The target was a cupin from Corynebacterium.

Target sequence: MADWTYIDGLADAHPGIEKTNYEIPRTDIKQAKPEVDLRGVTDGARVIRLAFRDGDVMPDHHAAAPILIMGQTGTVDISVEGADAPVTVTPGTGLHIGAKITHSLTALESATVTLLVLD

Starting nanobody, numbered sequentially along the chain: QVQLVESGGGLVQAGGSLRLSCAASGFTSDWVFIHWYRQAPGKEREWVAAILISTGTTHYADSVKGRFTISRDNAKNTVYLQMNSLKPEDTAVYYCNVFILGMGKGDADYWGQGTQVTVSA

The predicted pose of the binder on its target:
């Protein structure tokens, strides 16, 4: 059996192209959500692409397992329970978040991050 | 409360077909993945397939591509795994897993009890 898995598409952009030419109040979180896609399941990790349009938000949530979020394109701010300020994630950087720790993600521009759920 | 019920396992001859069902409800997130995993005796659990409920987008492990199809029936809150061209090496307990991304304060990962699939030569 092969001891390796190839995973592609991690930088693919949100398939939705544009927001409207007006600011939309964030009263309905579903309107400003990222695209979520499973890219691979490996030993010890589920590999998920999160693709954001400028201003898209993944609201407060937590995972049952530790996670690692790695920047692929653009800029995402991550708010983490207990932190004084958001952590900015860009290509070449990442953030590990422990199990059951509440966090949210906000795109500051069109952006893509890799989410690893560390099983 | 998330509810998850698997069914459809059984004994089948090699080359045959079987359809597994996972009835899954009680979640409020747009980002719900239903996975099928399997575990044969003496082996590690192996991922088989996934579907994103909101879009119907599907993903498969290489070992089952072309033989297995995951699908959904939103009216019944049920996900199916259609298994064709079954081989003895497909013998395993098959588990339905609900992975929920973006759920508020609840756990994001639920497992069924499993359903046995046995493929005889």
């Amino acid at each position: 059996m092969a001891d390796w898995t190839y995973i592609d598409g991690l930088a693919d952009a949100h398939p939705g192209i544009e927001k409207t030419n007006y600011e939309i109040p964030r009263t309905d979180i579903k309107q400003a959500k990222p695209e979520v896609d499973l890219r691979g399941v490996t030993d010890g990790a589920r590999v998920i692409r999160l693709a954001f349009r400028d201003g898209d938000v993944m609201p407060d949530h937590h995972a049952a397992a530790p996670i690692l979020i790695m920047g692929q394109t653009g800029t995402v701010d991550i708010s983490v329970e207990g932190a004084d300020a958001p952590v900015t994630v860009t290509p070449g950087t990442g953030l590990h978040i422990g199990a059951k720790i509440t966090h949210s993600l906000t795109a500051l521009e069109s952006a893509t991050v890799t989410l690893l759920v560390l099983d | 409360q998330v509810q998850l019920v698997e069914s459809g396992g059984g004994l089948v001859q090699a080359g045959g077909s079987l359809r597994l069902s996972c009835a899954a409800s009680g979640f409020t997130s747009d980002w719900v993945f239903i996975h099928w995993y399997r575990q044969a005796p003496g082996k590690e659990r192996e991922w088989v397939a996934a579907i994103l409920i909101s879009t119907g987008t599907t993903h498969y492990a290489d070992s089952v591509k072309g033989r297995f199809t995951i699908s959904r029936d939103n009216a019944k809150n049920t996900v199916y795994l259609q298994m064709n061209s079954l081989k003895p090496e497909d013998t395993a307990v098959y588990y339905c897993n609900v992975f929920i991304l973006g759920m508020g304060k609840g756990d994001a990962d639920y497992w069924g009890q499993g359903t046995q699939v046995t493929v005889s030569a």

All structures and binding outcomes described here were computed by a model, and none was measured.

The mutant p.Trp31Met + p.Thr57Ser + p.Met103Ala was expected to leave affinity about unchanged. In the binder's CDR1, Trp31 had rested against target Lys33, Pro34, Val36 and Met58, and the slimmer methionine kept all but Pro34. Binder positions 57 and 103 only grazed the target before and after. The starting nanobody remained the parent, the best design so far and the basis for the next mutant.

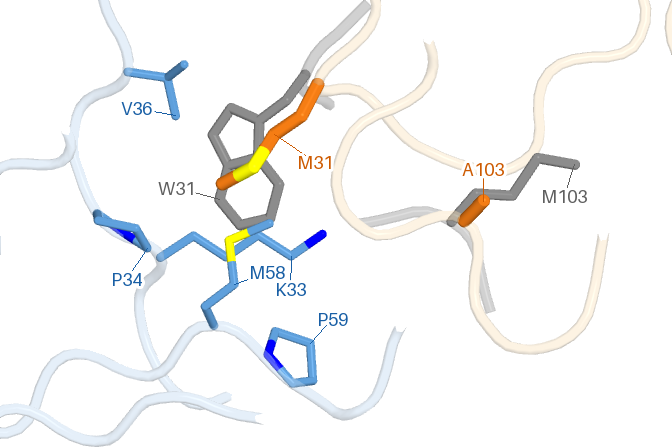
Binder p.Trp31Met and p.Met103Ala near target Lys33, Pro34, Val36 and Met58, with old side chains gray, new ones orange and target residues blue. Each close-up shows one of several predicted models, with close polar atoms joined by dashes; a bond that most other predictions lack is treated as absent in the text.

Predicted affinity was likewise similar for p.Ala50Val + p.Leu52Ala + p.Met103Leu, and the parent stayed. In CDR2, the larger Val50 reached target Leu38, while Ala52 lost a faint contact with target Val36. Leu103 in CDR3 met target Pro59, but binder His59 lost its hold on target Asp37 and Leu38. Gains and losses may have cancelled.

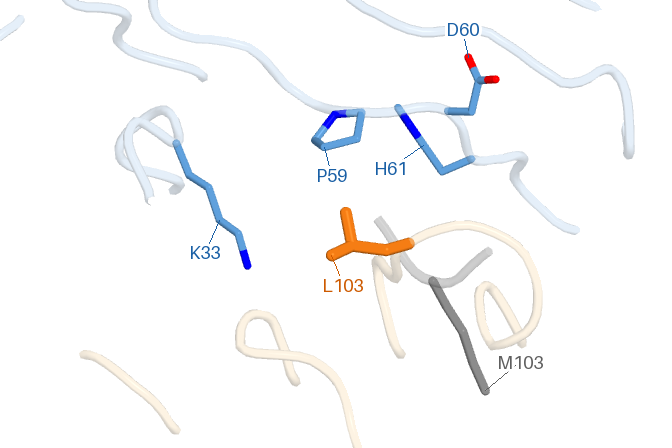
Binder p.Met103Leu near target Pro59, Asp60 and His61.

The pair p.Phe99Val + p.Gly106Gln was expected to reduce affinity greatly. In the parent's CDR3, Phe99 covered target Arg46, Ile48 and Val117, and the backbone of Gly106 hydrogen-bonded to target His62. The mutant could not be placed reliably, so its contacts were unknown. Valine may have been too short, or the loop may have needed glycine's flexibility.

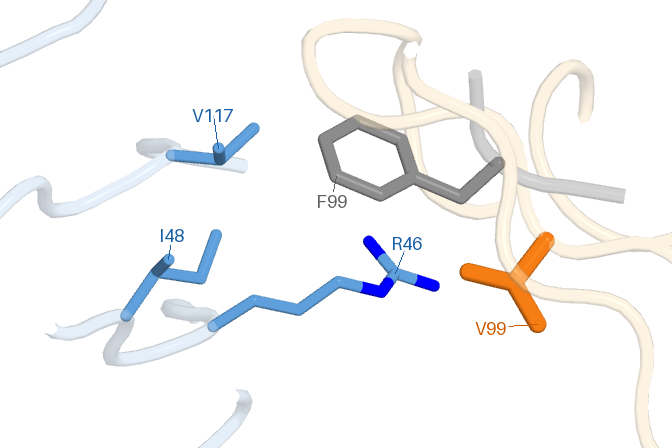
Binder p.Phe99Val beside target Arg46, Ile48 and Val117.

With p.Phe33Tyr + p.Phe99Glu + p.Gly102Tyr, predicted affinity fell sharply. Binder Phe33 in CDR1 had lain against target Val36 and Leu38, and Gly102 had skimmed target Met58, Asp60 and His61. No dependable complex emerged. Although glutamate can pair with arginine, here it could have put a charge against the target's nonpolar Ile48 and Val117.

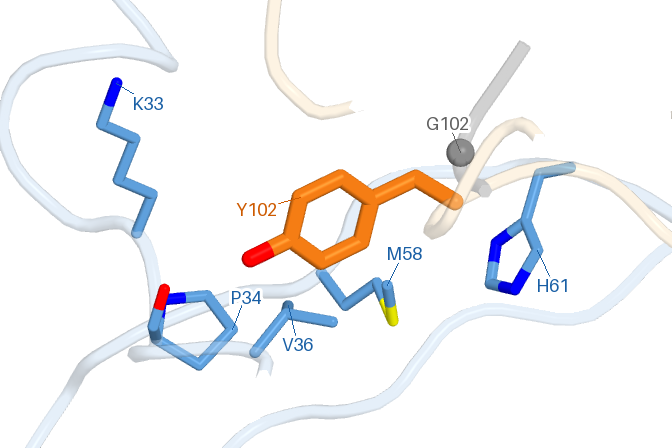
Binder p.Gly102Tyr near target Met58 and His61, overlaid on the parent's pose.

A large reduction in affinity was also expected from p.Phe33Val + p.Phe99Gly + p.Gly106Asp, whose binding mode was uncertain. It removed two binder rings that had covered the target's strands, plausibly leaving hydrophobic surface unfilled, though the change at 106 could have contributed.

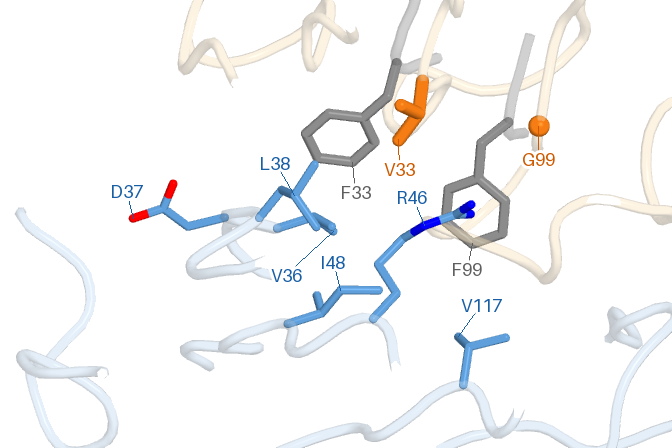
Binder p.Phe33Val and p.Phe99Gly facing target Val36, Leu38, Arg46 and Ile48.

The changes p.Phe33Trp + p.Met103Phe were expected to reduce affinity severely and gave no trustworthy pose. Since binder position 103 had accepted alanine and leucine, crowding of target Val36 and Leu38 by tryptophan was a reasonable suspicion, but neither change was tested alone.

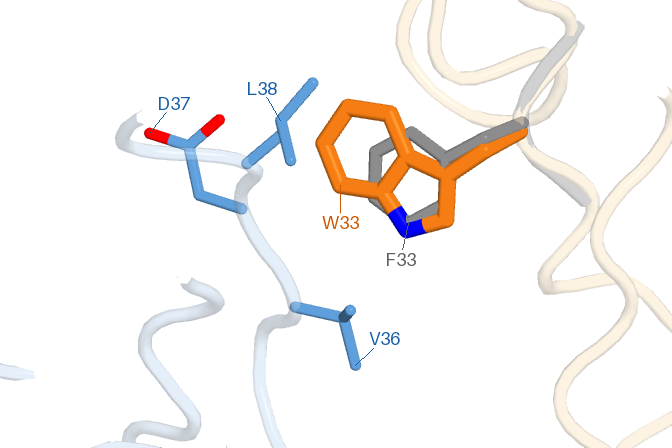
Binder p.Phe33Trp beside target Val36, Asp37 and Leu38, overlaid on the parent's pose.

For p.Trp31Arg + p.Ala108Ser, the model predicted much lower affinity and left the placement unresolved. Binder Ala108 had only brushed target Ala64. Arginine at 31 would have brought a positive charge to a largely nonpolar patch beside target Lys33, which may have been the greater cost.

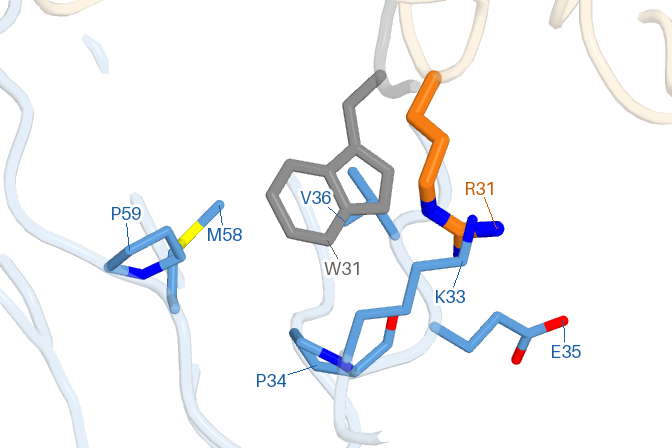
Binder p.Trp31Arg near target Lys33, Val36 and Met58, overlaid on the parent's pose.

The mutant p.Phe99Tyr + p.Gly102Phe + p.Ala108Lys was expected to reduce affinity. All three changes enlarged CDR3 residues lying against or near the target. Crowding was possible, but without a reliable structure the cause stayed open.

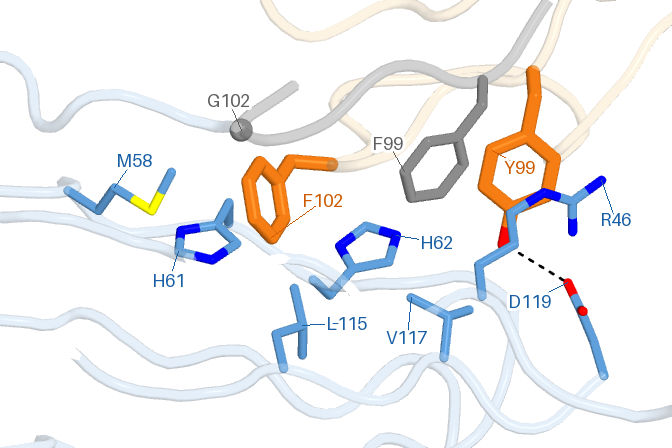
Binder p.Gly102Phe and p.Phe99Tyr near target Arg46, Met58, His61 and Val117.

On its own, p.Gly106Ser lowered predicted affinity and left the pose in doubt. Glycine permits backbone angles that serine disfavors, so in this parent the change may have disturbed the loop's hydrogen bond to target His62.

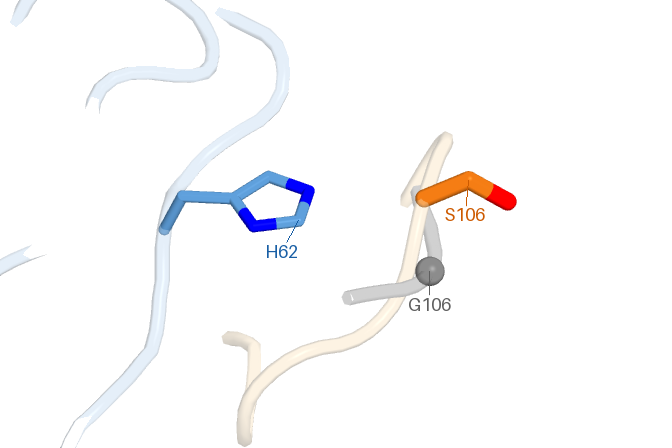
Binder p.Gly106Ser beside target His62.

Affinity was expected to drop steeply with p.Trp31Met + p.Phe33Tyr + p.Gly104Arg, which had no convincing pose. Methionine at 31 had been tolerated earlier. Suspicion therefore fell on the new hydroxyl near target Val36 and Leu38, or on arginine replacing a glycine close to target His62.

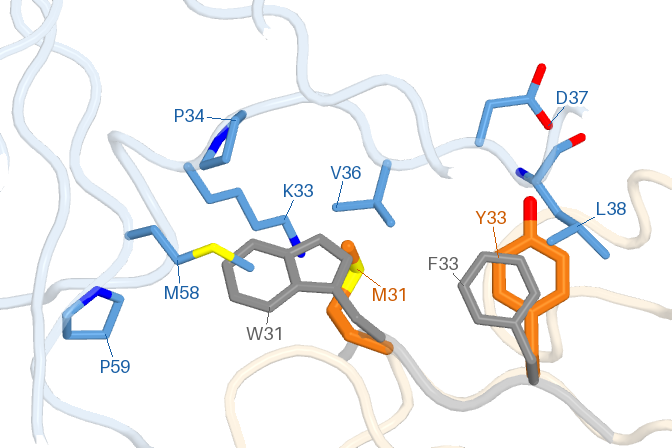
Binder p.Trp31Met and p.Phe33Tyr near target Pro34, Val36 and Leu38, overlaid on the parent's pose.

The combination p.Trp31Met + p.Phe99Lys was expected to reduce affinity greatly. Its contacts could not be established, but lysine was the likelier cause, since it would have set a positive charge beside target Arg46 in place of a nonpolar ring.

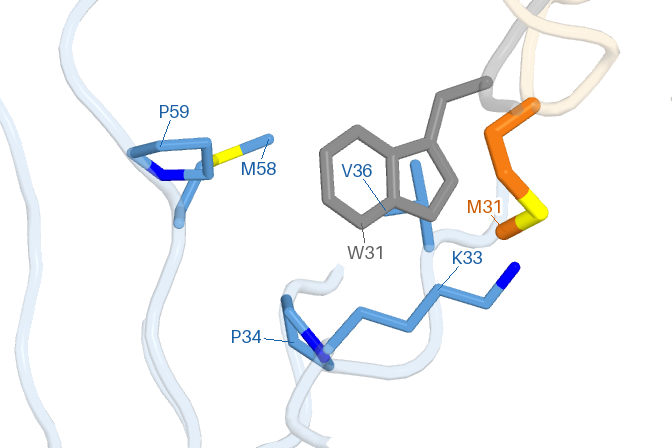
Binder p.Trp31Met near target Lys33, Pro34, Val36 and Met58, overlaid on the parent's pose.

The mutant p.Phe99Leu + p.Met103Ala + p.Asp109Gln was expected to enhance affinity, and it became the parent. Binder Asp109 had formed a salt bridge with target Arg46 but sat close to the like-charged target Asp119. Neutral Gln109 hydrogen-bonded to both, presumably easing the repulsion. Ala103 made a backbone-to-backbone hydrogen bond with target His62, while Leu99 still leaned on Arg46 but gave up Ile48 and Val117. The credit could not be divided among the three.

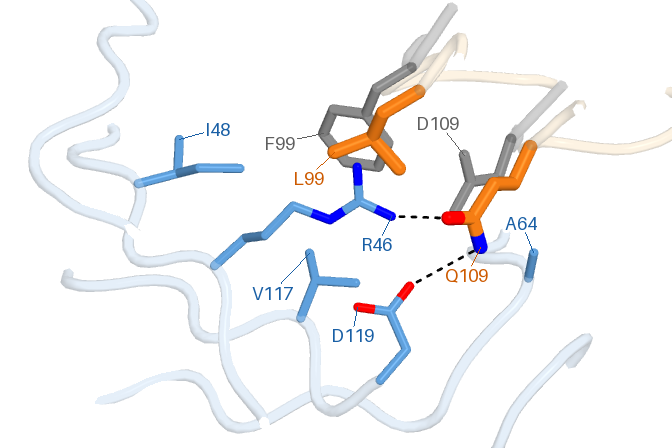
Binder p.Phe99Leu and p.Asp109Gln near target Arg46, Ile48, Val117 and Asp119.

Adding p.Ala108Asn enhanced predicted affinity further and was carried forward. Alanine had by then been resting on target Ala63 and Ala64. Asparagine kept the Ala63 contact and hydrogen-bonded to the backbone of Ala64, a good use of a short amide against a loop with small side chains. Binder Phe33 also gained target Ile48, although Gly106 lost its bond to target His62.

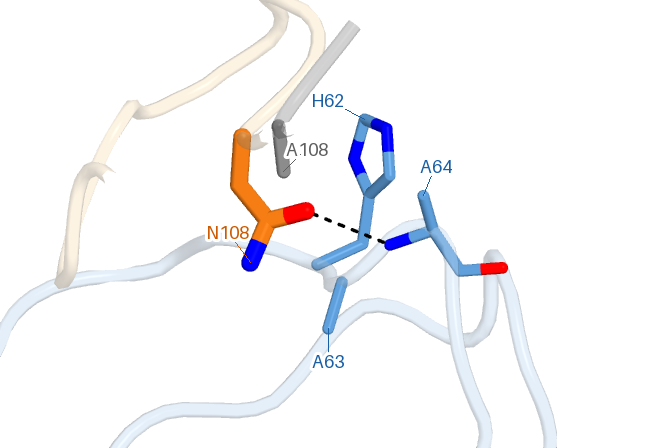
Binder p.Ala108Asn beside target His62, Ala63 and Ala64.

With p.Asn97Trp + p.Gly102Tyr, affinity was expected to fall greatly, and no pose was credible. Binder Asn97 in CDR3 had hydrogen-bonded to target Arg46, a role tryptophan was unlikely to fill. Tyrosine at 102 may also have crowded target Met58 and His61.

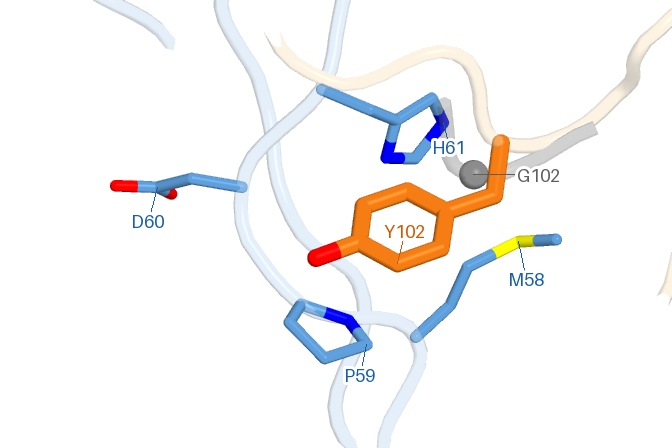
Binder p.Gly102Tyr near target Met58, Asp60 and His61.

The pair p.Trp31Met + p.Gly106Ser was expected to enhance affinity and became the new parent. Met31 kept target Lys33, Pro34 and Val36 but lost Met58 and a hydrogen bond that tryptophan had made to the Pro34 backbone. Ser106, like the glycine before it, only grazed target His62. These contacts did not explain the gain. Serine had been unfavorable in the starting design, so its effect apparently depended on context, perhaps because the bond from 106 to His62 was now already gone.

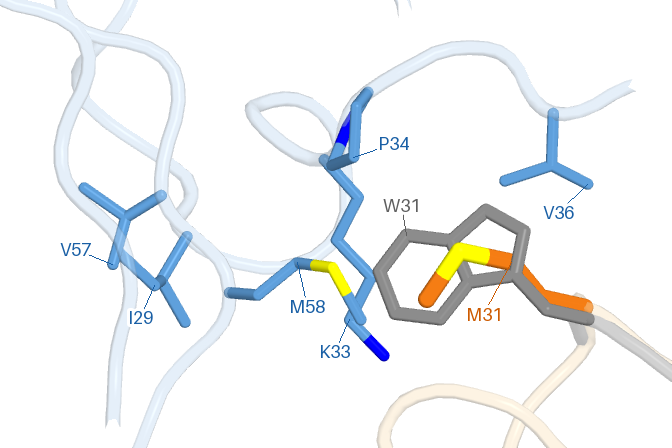
Binder p.Trp31Met near target Lys33, Pro34, Val36 and Met58.

A large loss of affinity was predicted for p.Asn97Glu + p.Leu101Phe + p.Gly104Lys, with no reliable complex. Binder Leu101 had nestled among target Val36, Ile48 and Leu115, where a rigid ring might not fit. The mutant also replaced an amide partner of target Arg46 and put a long, charged side chain near target His62.

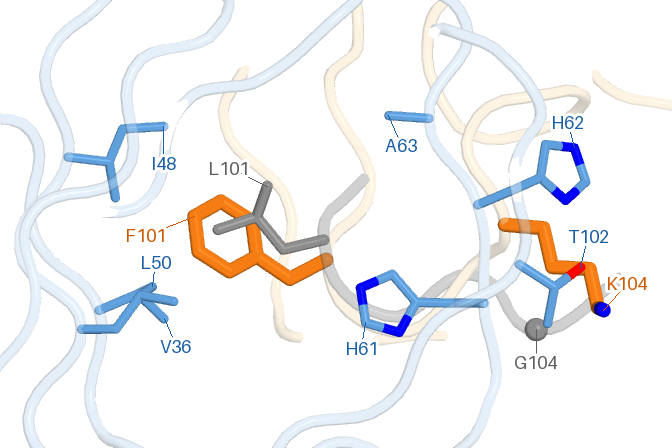
Binder p.Leu101Phe and p.Gly104Lys near target Val36, Ile48 and His62, overlaid on the parent's pose.

The single change p.Lys105Tyr was expected to reduce affinity sharply and left the pose uncertain. Binder Lys105 had made only glancing contact with target His62, so lost contacts offered little explanation. An effect on the shape of CDR3 was possible.

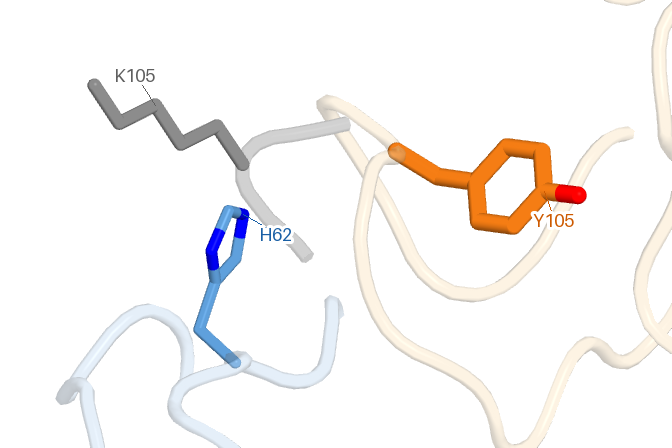
Binder p.Lys105Tyr beside target His62, overlaid on the parent's pose.

For p.Met31Tyr + p.Leu99Phe + p.Ser106Gly, expected affinity was far lower. Yet Tyr31 hydrogen-bonded to the backbone of target Pro34 and touched Val36 and Met58, though it lost Lys33. Phe99 regained target Ile48 and Val117, and Gly106 remained marginal. The contacts did not account for the decline, a reminder that added packing need not improve a prediction.

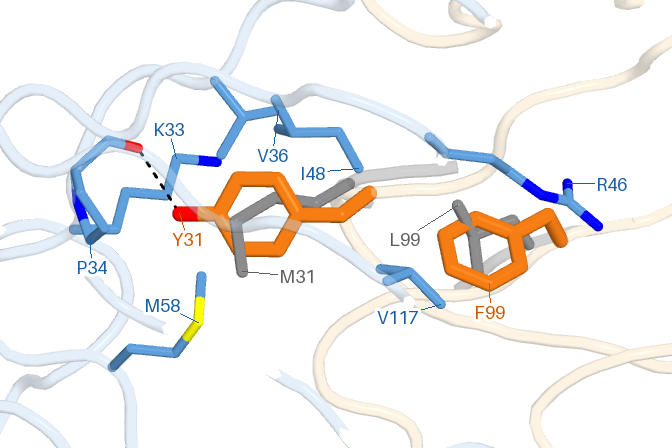
Binder p.Met31Tyr and p.Leu99Phe near target Pro34, Val36, Arg46 and Ile48.

The changes p.Leu99Tyr + p.Gln109Asp were expected to reduce affinity greatly. Tyr99 covered target Arg46, Ile48 and Val117, and Asp109 restored the salt bridge to Arg46. However, aspartate again sat near target Asp119, and binder His35 lost its hydrogen bond to Arg46. Repulsion and a disturbed network around the arginine may have outweighed the extra packing.

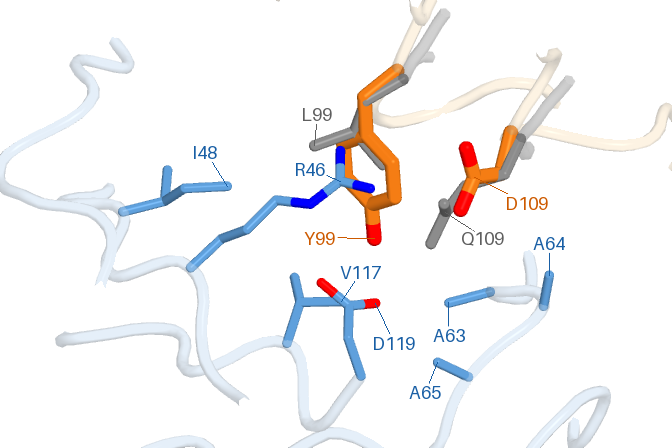
Binder p.Gln109Asp and p.Leu99Tyr near target Arg46, Ile48, Val117 and Asp119.

The best design carried p.Trp31Met + p.Phe99Leu + p.Met103Ala + p.Gly106Ser + p.Ala108Asn + p.Asp109Gln. It had a confidently modelled interface and was expected to bind far more strongly than the starting nanobody.

Final sequence: QVQLVESGGGLVQAGGSLRLSCAASGFTSDMVFIHWYRQAPGKEREWVAAILISTGTTHYADSVKGRFTISRDNAKNTVYLQMNSLKPEDTAVYYCNVLILGAGKSDNQYWGQGTQVTVSA

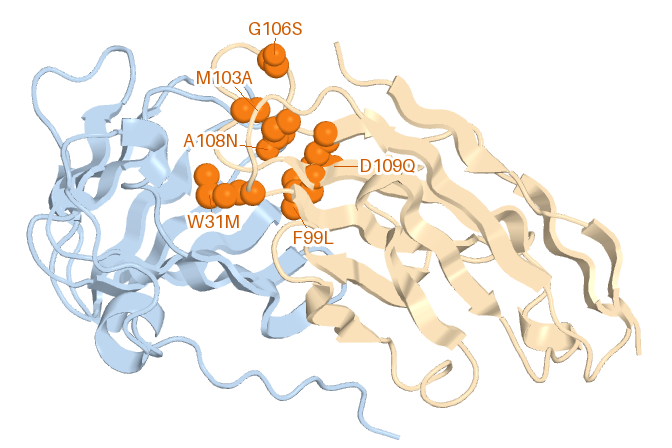
The final complex, with the target pale blue, the binder pale orange and side chains that differ from the start as orange spheres.

The predictions favored nonpolar side chains of moderate size over the target's strands: binder Met31 on Val36 and neighboring Lys33 and Pro34, Phe33 on Val36, Leu38 and Ile48, and Leu101 on Val36, Ile48 and Leu115. Around target Arg46 they favored Leu99 for packing and neutral hydrogen-bonding partners at binder His35, Tyr37, Asn97 and Gln109. Amides suited the edge of this site, with Gln109 also reaching target Asp119 and Asn108 reaching the backbone of target Ala64.

The predictions argued against charges at binder positions 31 and 99, an acid at 109, replacing Phe33, and bulky substitutions at 102 and 104 to 106, beside the target's His62 loop. Most of these warnings came from combined changes, so they were less certain for any one residue.